Scientist: The target is vacuolar protein-sorting-associated protein 25 from Endopterygota, possibly a single domain of it: MDDFDWPWEYNFPPFFTIQLHGKTKELQLSVWTNLVLKYFRHHRESQYTIGDEIVLFSNQQIQRKLSNDGILLILEELEKSGNAAPVDKKRLQWEIYWHPLDEWGNIIYQWASDNGMTNTVCTLYEISQGESSANEEFFGLDQSVLVKALKTLQAKQKCELMSFDDNEGVKFF

The starting design is a 64-residue minibinder: QEEEEEEEEREELEELADELYFELLELARRAKKAKDEEEKKELKKKIFILIEAWDEVIERLESQ

Structure prediction before any mutation:
Amino acid sequence: MDDFDWPWEYNFPPFFTIQLHGKTKELQLSVWTNLVLKYFRHHRESQYTIGDEIVLFSNQQIQRKLSNDGILLILEELEKSGNAAPVDKKRLQWEIYWHPLDEWGNIIYQWASDNGMTNTVCTLYEISQGESSANEEFFGLDQSVLVKALKTLQAKQKCELMSFDDNEGVKFF
Amino acid sequence: QEEEEEEEEREELEELADELYFELLELARRAKKAKDEEEKKELKKKIFILIEAWDEVIERLESQ
């Protein structure tokens, strides 16, 4: 079914018990964080709730799964690099950014610049769902992530977010 | 004193888990590269035994 390219560590039973100390923890987290980003990029998903059982964290063939505490350790490591953030106070609901938000912003800005869209208004729909963006990495990006990425550009004065006629838009400069 | 003994035991178990992890990595690497089916079979037997030891060490760490 899934054509995802699983690393060999996914079939290594100790991989599913994150060590709390030592050299092993750093090795495990390095591999896990890379795997998480590849998995979410492959499926083009950005949302994960701790407690959800997904094949990423549970390998039934070898009867091993990460604990919720282990998953949290991985997500917090991703947070340090700008690749994940919680969206609730209990830190149970997470967004995964396989590009950090400022990198997403730069990618979108470059696309707008390359397509002569500066100093005009684009809708958020046009960016995430439009025909001109259909082959771009940000196509189908969740709107919550898209808005956050555009806010990084707005903070740099490279765009302005706006609302009009029940639509949300952005003007790139 | 009892807390000190528990801390020493935890540290010893953590070191053992670390040692088992890296030994299992080496055995897995050798088993993947082994061309002789008898050698591969023996490596897998050793891996199975050490995974059970690993599980026991982890269980003891989690019970503390």

Where do they meet?

Colleague: The binder's two helices lie against a nonpolar patch formed by target W8, F12, P13 and P14, and reach polar target residues including T17, Q19, H21, T24 and R64. Every structure here is modelled, and every verdict on binding is a prediction, with nothing measured.

Scientist: The first mutant carries K32A and D55V. Binder K32 grazes target W8, and binder D55 forms a salt bridge with target R64. What happens without those charges?

Colleague: The mutant scores far below the start, which remains the incumbent, our best design so far. It cannot be placed reliably on the target. Valine cannot form the salt bridge, a plausible cause, though the two replacements are not separated.

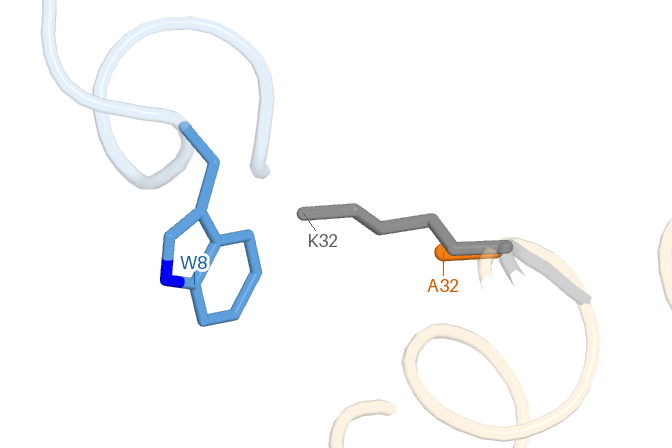
K32A beside target W8, laid onto the earlier design's pose, with the old side chain gray, the new one orange and the target blue. Throughout, dashed lines are the polar contacts of just the one model drawn; a bond that most other predictions lack is treated as absent in the text.

Scientist: What about E14L with D18R? Binder E14 rests against target H21 and hydrogen-bonds to it, while binder D18 hydrogen-bonds to target T24.

Colleague: The pair is predicted to be strongly deleterious, and no dependable binding mode emerges. Two acidic hydrogen-bond acceptors disappear together, and the long arginine may be hard to fit beside target T24.

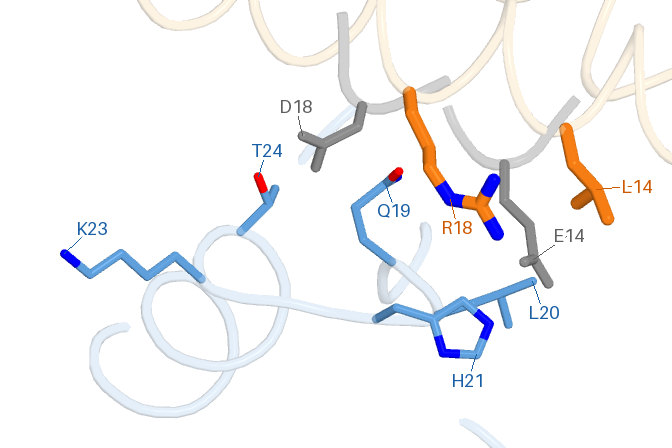
D18R and E14L with target Q19, L20, H21, K23 and T24.

Scientist: Suppose that same partner of target H21 changes by E14N, along with E15K, at a position with no lasting target contact.

Colleague: This mutant ranks higher and becomes the incumbent. Binder N14 only brushes target Q19 and H21, binder K15 has no steady partner, and binder F22 gains contact with target K23. The contacts hardly explain the gain. Easing charge repulsion along a very acidic helix is one possibility.

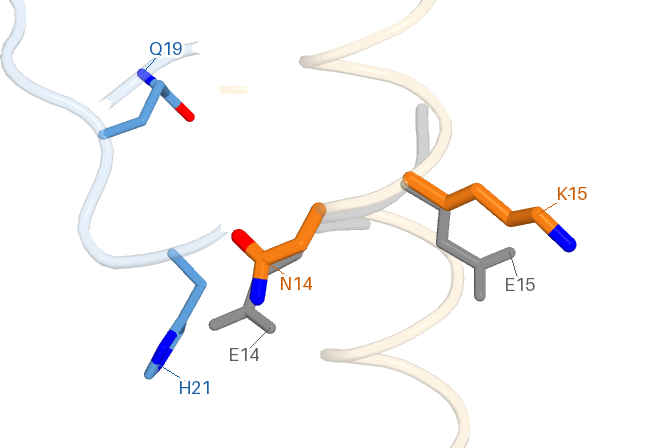
E14N and E15K with target Q19 and H21.

Scientist: Next come F22W and I58P. Binder F22 lies against target K23, T24 and L27, and binder I58 against target T17. How do they fare?

Colleague: The mutant ranks far lower, and its placement is uncertain. Proline lacks the backbone hydrogen that a helix needs for bonding, so it probably distorts the binder's second helix. The bulkier tryptophan could also contribute.

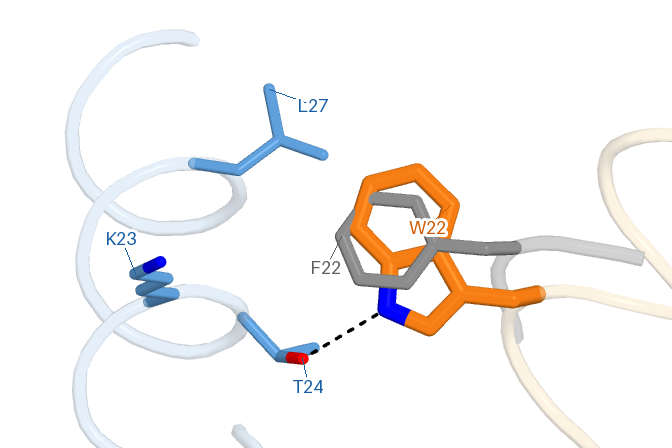
F22W with target K23, T24 and L27.

Scientist: And L25M with D55N? Binder L25 sits on target W8 and F12, and binder D55 still pairs with target R64.

Colleague: That scores far below the incumbent. Methionine keeps both aromatic partners, but asparagine scarcely reaches target R64. Target Q19 also trades contact with binder W54 for binder Y21. Since asparagine is about the size of aspartate but uncharged, the missing salt bridge is the likelier cause.

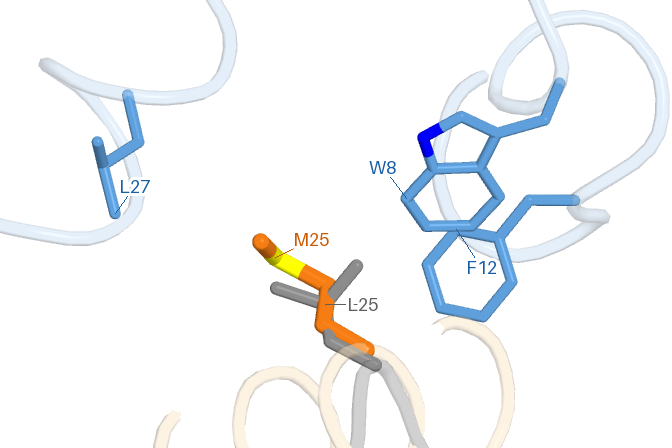
L25M with target W8, F12 and L27.

Scientist: What do D18M and I58L do? They replace the side chains that hydrogen-bond to target T24 and touch target T17, respectively.

Colleague: Together they are predicted to be highly deleterious. There is no trustworthy complex, so contacts cannot explain it. Methionine is longer than aspartate, and leucine branches differently from isoleucine, so either might disturb the fit.

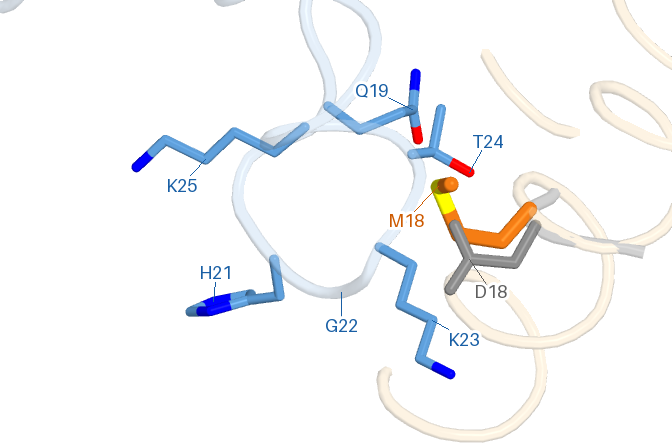
D18M laid onto the earlier design's pose, with target Q19 and H21 through K25.

Scientist: Consider A28F and K32R. Binder A28 touches target W8, which binder K32 only skims.

Colleague: The pair is predicted to be beneficial, and both replacements are carried forward. Binder F28 spans target W8, F12 and P13, and binder R32 settles against target W8. Binder N14 now leans on target H21, while binder F22 leaves target L27. The gain probably reflects fuller coverage of the aromatic patch, since both a phenyl ring and arginine's flat charged group suit tryptophan.

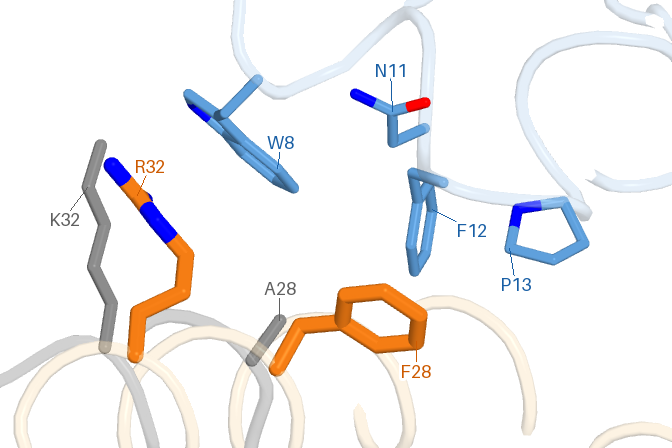
A28F and K32R with target W8, N11, F12 and P13.

Scientist: How about L24G with W54H? Binder L24 contacts target F12, and binder W54 covers target P14, T17 and Q19.

Colleague: This scores above the incumbent and takes its place. Histidine keeps target P14 and T17 and hydrogen-bonds to target Q19, while glycine hardly meets target F12. Binder Y21 adds target F15 and Q19, and binder F28 exchanges target P13 for N11. Smaller residues may let their neighbors settle closer, and the new bond may help, but neither replacement can be credited alone.

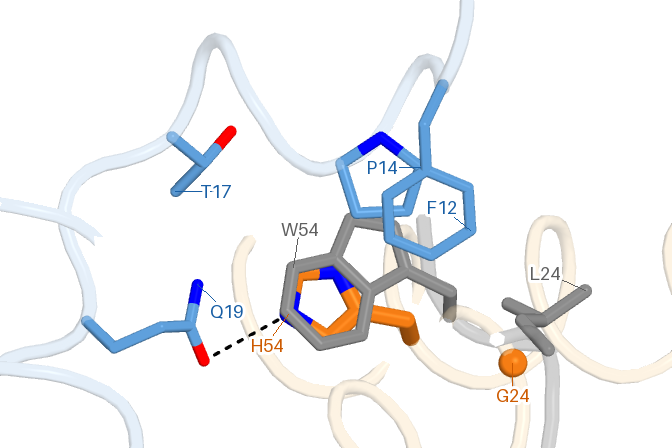
W54H and L24G with target F12, P14, T17 and Q19.

Scientist: Now take L25I and I51L. Binder L25 touches target W8 and F12, and binder I51 touches target P13 and P14. Does swapping isomers matter?

Colleague: The mutant ranks far lower. Both positions keep their partners, so the direct contacts don't explain it. Elsewhere, binder N14 loses a hydrogen bond to target H21, and binder F28 and H54 lose target N11 and T17, respectively, although binder D18 gains a bond to the backbone of target K23. Altered branching may shift how the helices sit.

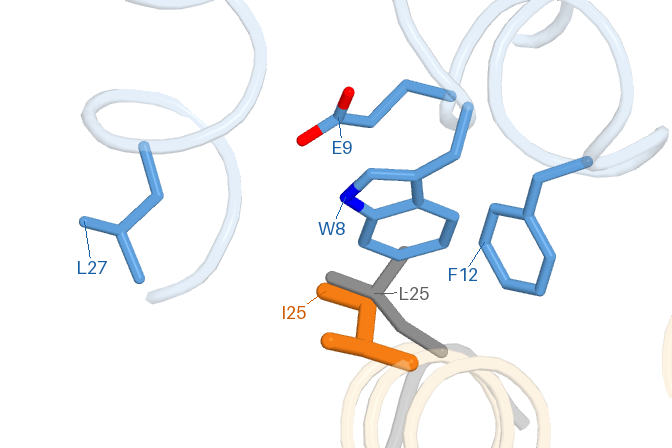
L25I with target W8, E9, F12 and L27.

Scientist: What if L25I comes with H54N instead, replacing the ring that lies on target P14 and T17 and bonds to target Q19?

Colleague: It scores below the incumbent. Isoleucine again keeps target W8 and F12. Asparagine preserves the bond to target Q19 but loses the ring's packing. Binder D55 and I58 gain contacts, whereas binder Y21 loses target F15 and Q28, and binder N14 its bond to target H21. The ring may matter beyond its hydrogen bond, though L25I could also be responsible.

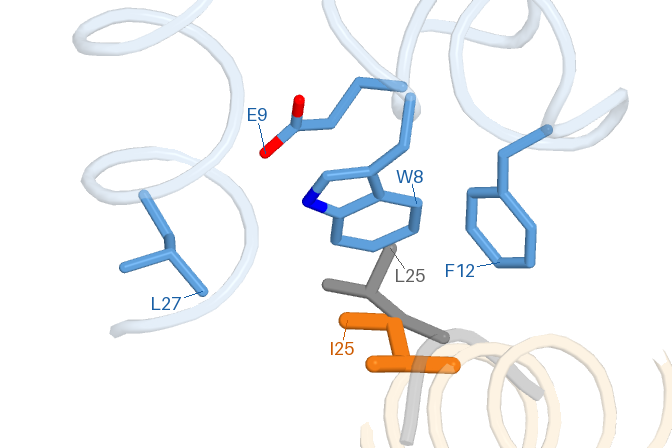
L25I among target W8, E9, F12 and L27.

Scientist: And H54L with D55W, changing that same histidine and the aspartate paired with target R64?

Colleague: They are predicted to be deleterious. Leucine retains only target P14, and tryptophan lies against target P13, P14 and R64. Binder F22 picks up target K23 and L27, but binder Y21 loses target Q19, and binder N14 its bond to target H21. The added packing apparently cannot repay the lost salt bridge and hydrogen bonds.

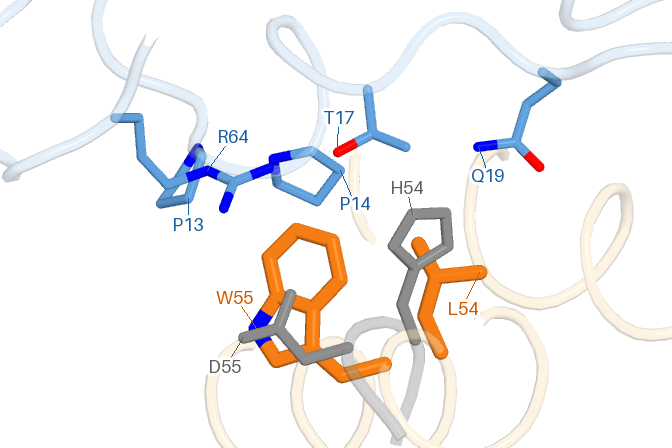
D55W and H54L with target P13, P14, T17, Q19 and R64.

Scientist: What about L25Y and H54F, at the leucine on target W8 and F12 and the histidine on target P14, T17 and Q19?

Colleague: The combination is predicted to be neutral, so the incumbent stays. Tyrosine keeps both aromatic partners, reaches target L27 and hydrogen-bonds to target E9. Phenylalanine touches the histidine's partners without the hydrogen bond. Both rings may be tolerated, or a gain at one position may cancel a loss at the other.

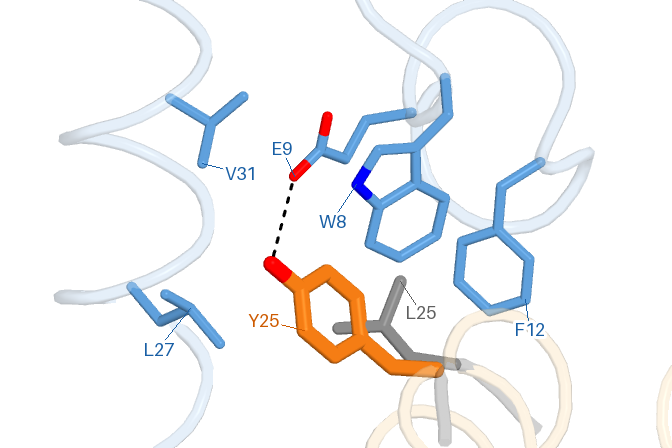
L25Y with target W8, E9, F12, L27 and V31.

Scientist: The next mutant has Y21R and F28L. Binder Y21 nestles among target F12, P14, F15, Q19, T24 and Q28, while binder F28 meets target W8, N11 and F12.

Colleague: It scores far below the incumbent. Arginine hydrogen-bonds to target T24, Q28 and the T17 backbone, but abandons target F12 and F15. Leucine touches target W8, E9 and F12. Among other shifts, binder L25 loses target W8 and binder N14 loses target H21. Polar bonds seem a poor substitute for aromatic packing here, perhaps because burying a charge is costly.

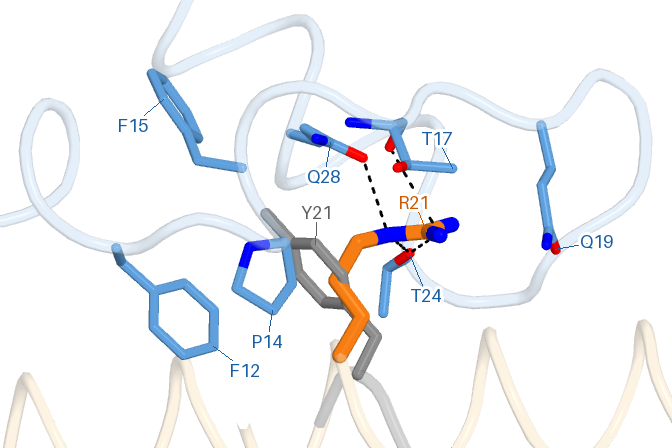
Y21R with target F12, P14, F15, T17, Q19, T24 and Q28.

Scientist: How do D18Q and F28V compare? The aspartate touches and bonds to target T24, and the phenylalanine covers target W8, N11 and F12.

Colleague: The mutant ranks much lower. Glutamine leaves target T24 for Q19 and H21, bonding to the latter's backbone, and valine keeps only target W8 and F12. Binder N14 loses target H21, and binder R29 loses target W8. Glutamine may displace its neighbor, while valine probably covers the aromatic patch less well.

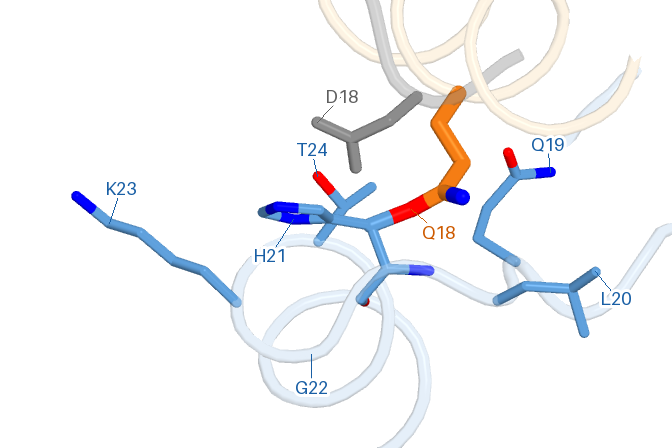
D18Q with target Q19 through T24.

Scientist: Suppose Y21R is paired with F28M, again replacing the two binder rings that share target F12.

Colleague: That is predicted to be strongly deleterious, with no reliable arrangement of the complex. Flexible methionine does not rescue the arginine mutant. This fits a preference for rings, although both Y21R mutants also change binder position 28, so the blame cannot be divided.

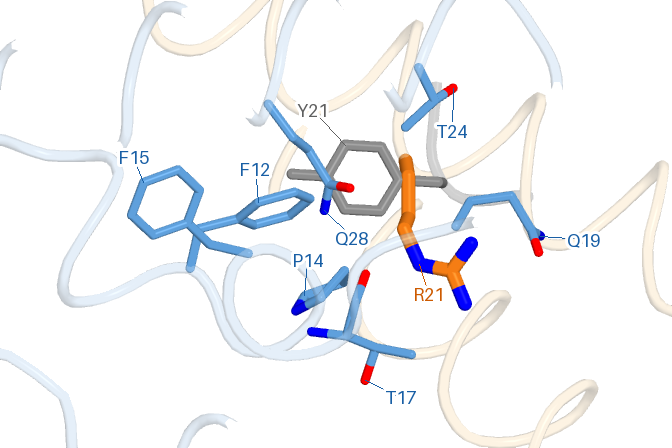
Y21R among target F12, P14, F15, T17, Q19, T24 and Q28.

Scientist: What does D18M do alone, replacing the aspartate bonded to target T24?

Colleague: It scores below the incumbent. Methionine still touches target T24, but without the hydrogen bond. The cost may come from fitting a longer side chain into a tight space while gaining nothing in return.

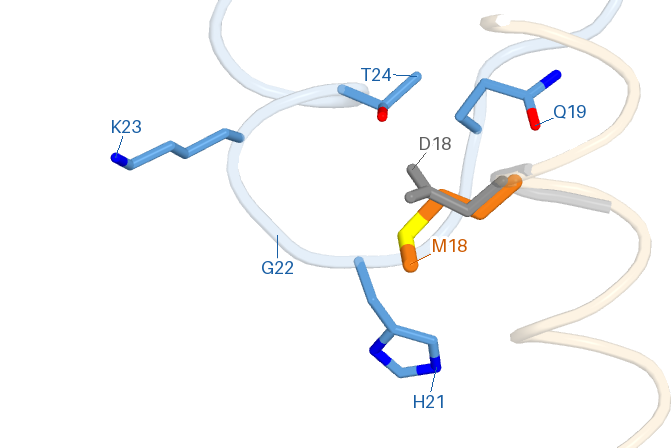
D18M with target Q19, H21, G22, K23 and T24.

Scientist: And D18A alone, at that same contact with target T24?

Colleague: It is predicted to be beneficial and becomes the incumbent. Alanine fits against target H21 and T24, and its backbone hydrogen-bonds to target Q19. Binder K15 takes over from binder N14 against target H21. The aspartate's bond is therefore dispensable. A small residue probably allows a closer approach, consistent with the lower ranks of mutants carrying methionine, glutamine or arginine here.

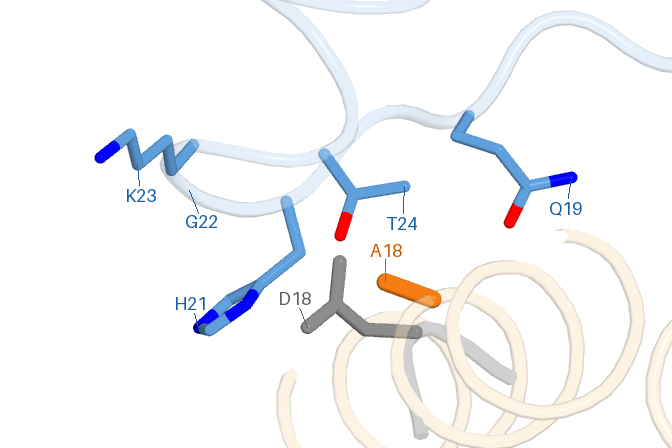
D18A with target Q19, H21, G22, K23 and T24.

Scientist: Which design ranks highest overall?

Colleague: That one, carrying E14N, E15K, D18A, L24G, A28F, K32R and W54H. It scores far above the start, and its interface is predicted with confidence. Its sequence is: QEEEEEEEEREELNKLAAELYFEGLELFRRARKAKDEEEKKELKKKIFILIEAHDEVIERLESQ

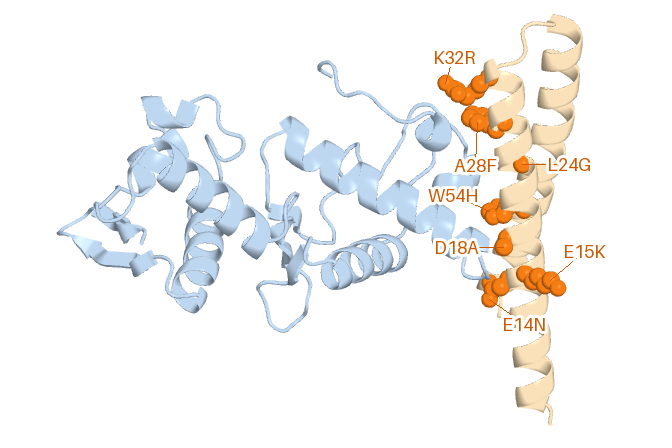
The final complex, with the target pale blue, the binder pale orange and side chains that differ from the start as orange spheres.

Scientist: So what does this target want from a binder?

Colleague: The predictions favor broad coverage of its nonpolar patch. That means aromatic binder Y21 against target F12, P14 and F15, binder L25 and F28 over target W8 and F12, and binder R29 and R32 beside target W8. On the second helix, they favor binder I51 on the target prolines, a ring such as binder H54 that can pack while bonding to target Q19, acidic binder D55 opposite target R64, and binder I58 on target T17. Binder position 18 does best with a small side chain, and glycine is accommodated at 24.

They disfavor long side chains at binder position 18, losing the rings at 21, 28 or 54, removing the charge at 55, isoleucine at 25 and proline within the helix. Only position 18 is examined through single replacements, so the other preferences are inferences from paired changes and modelled contacts.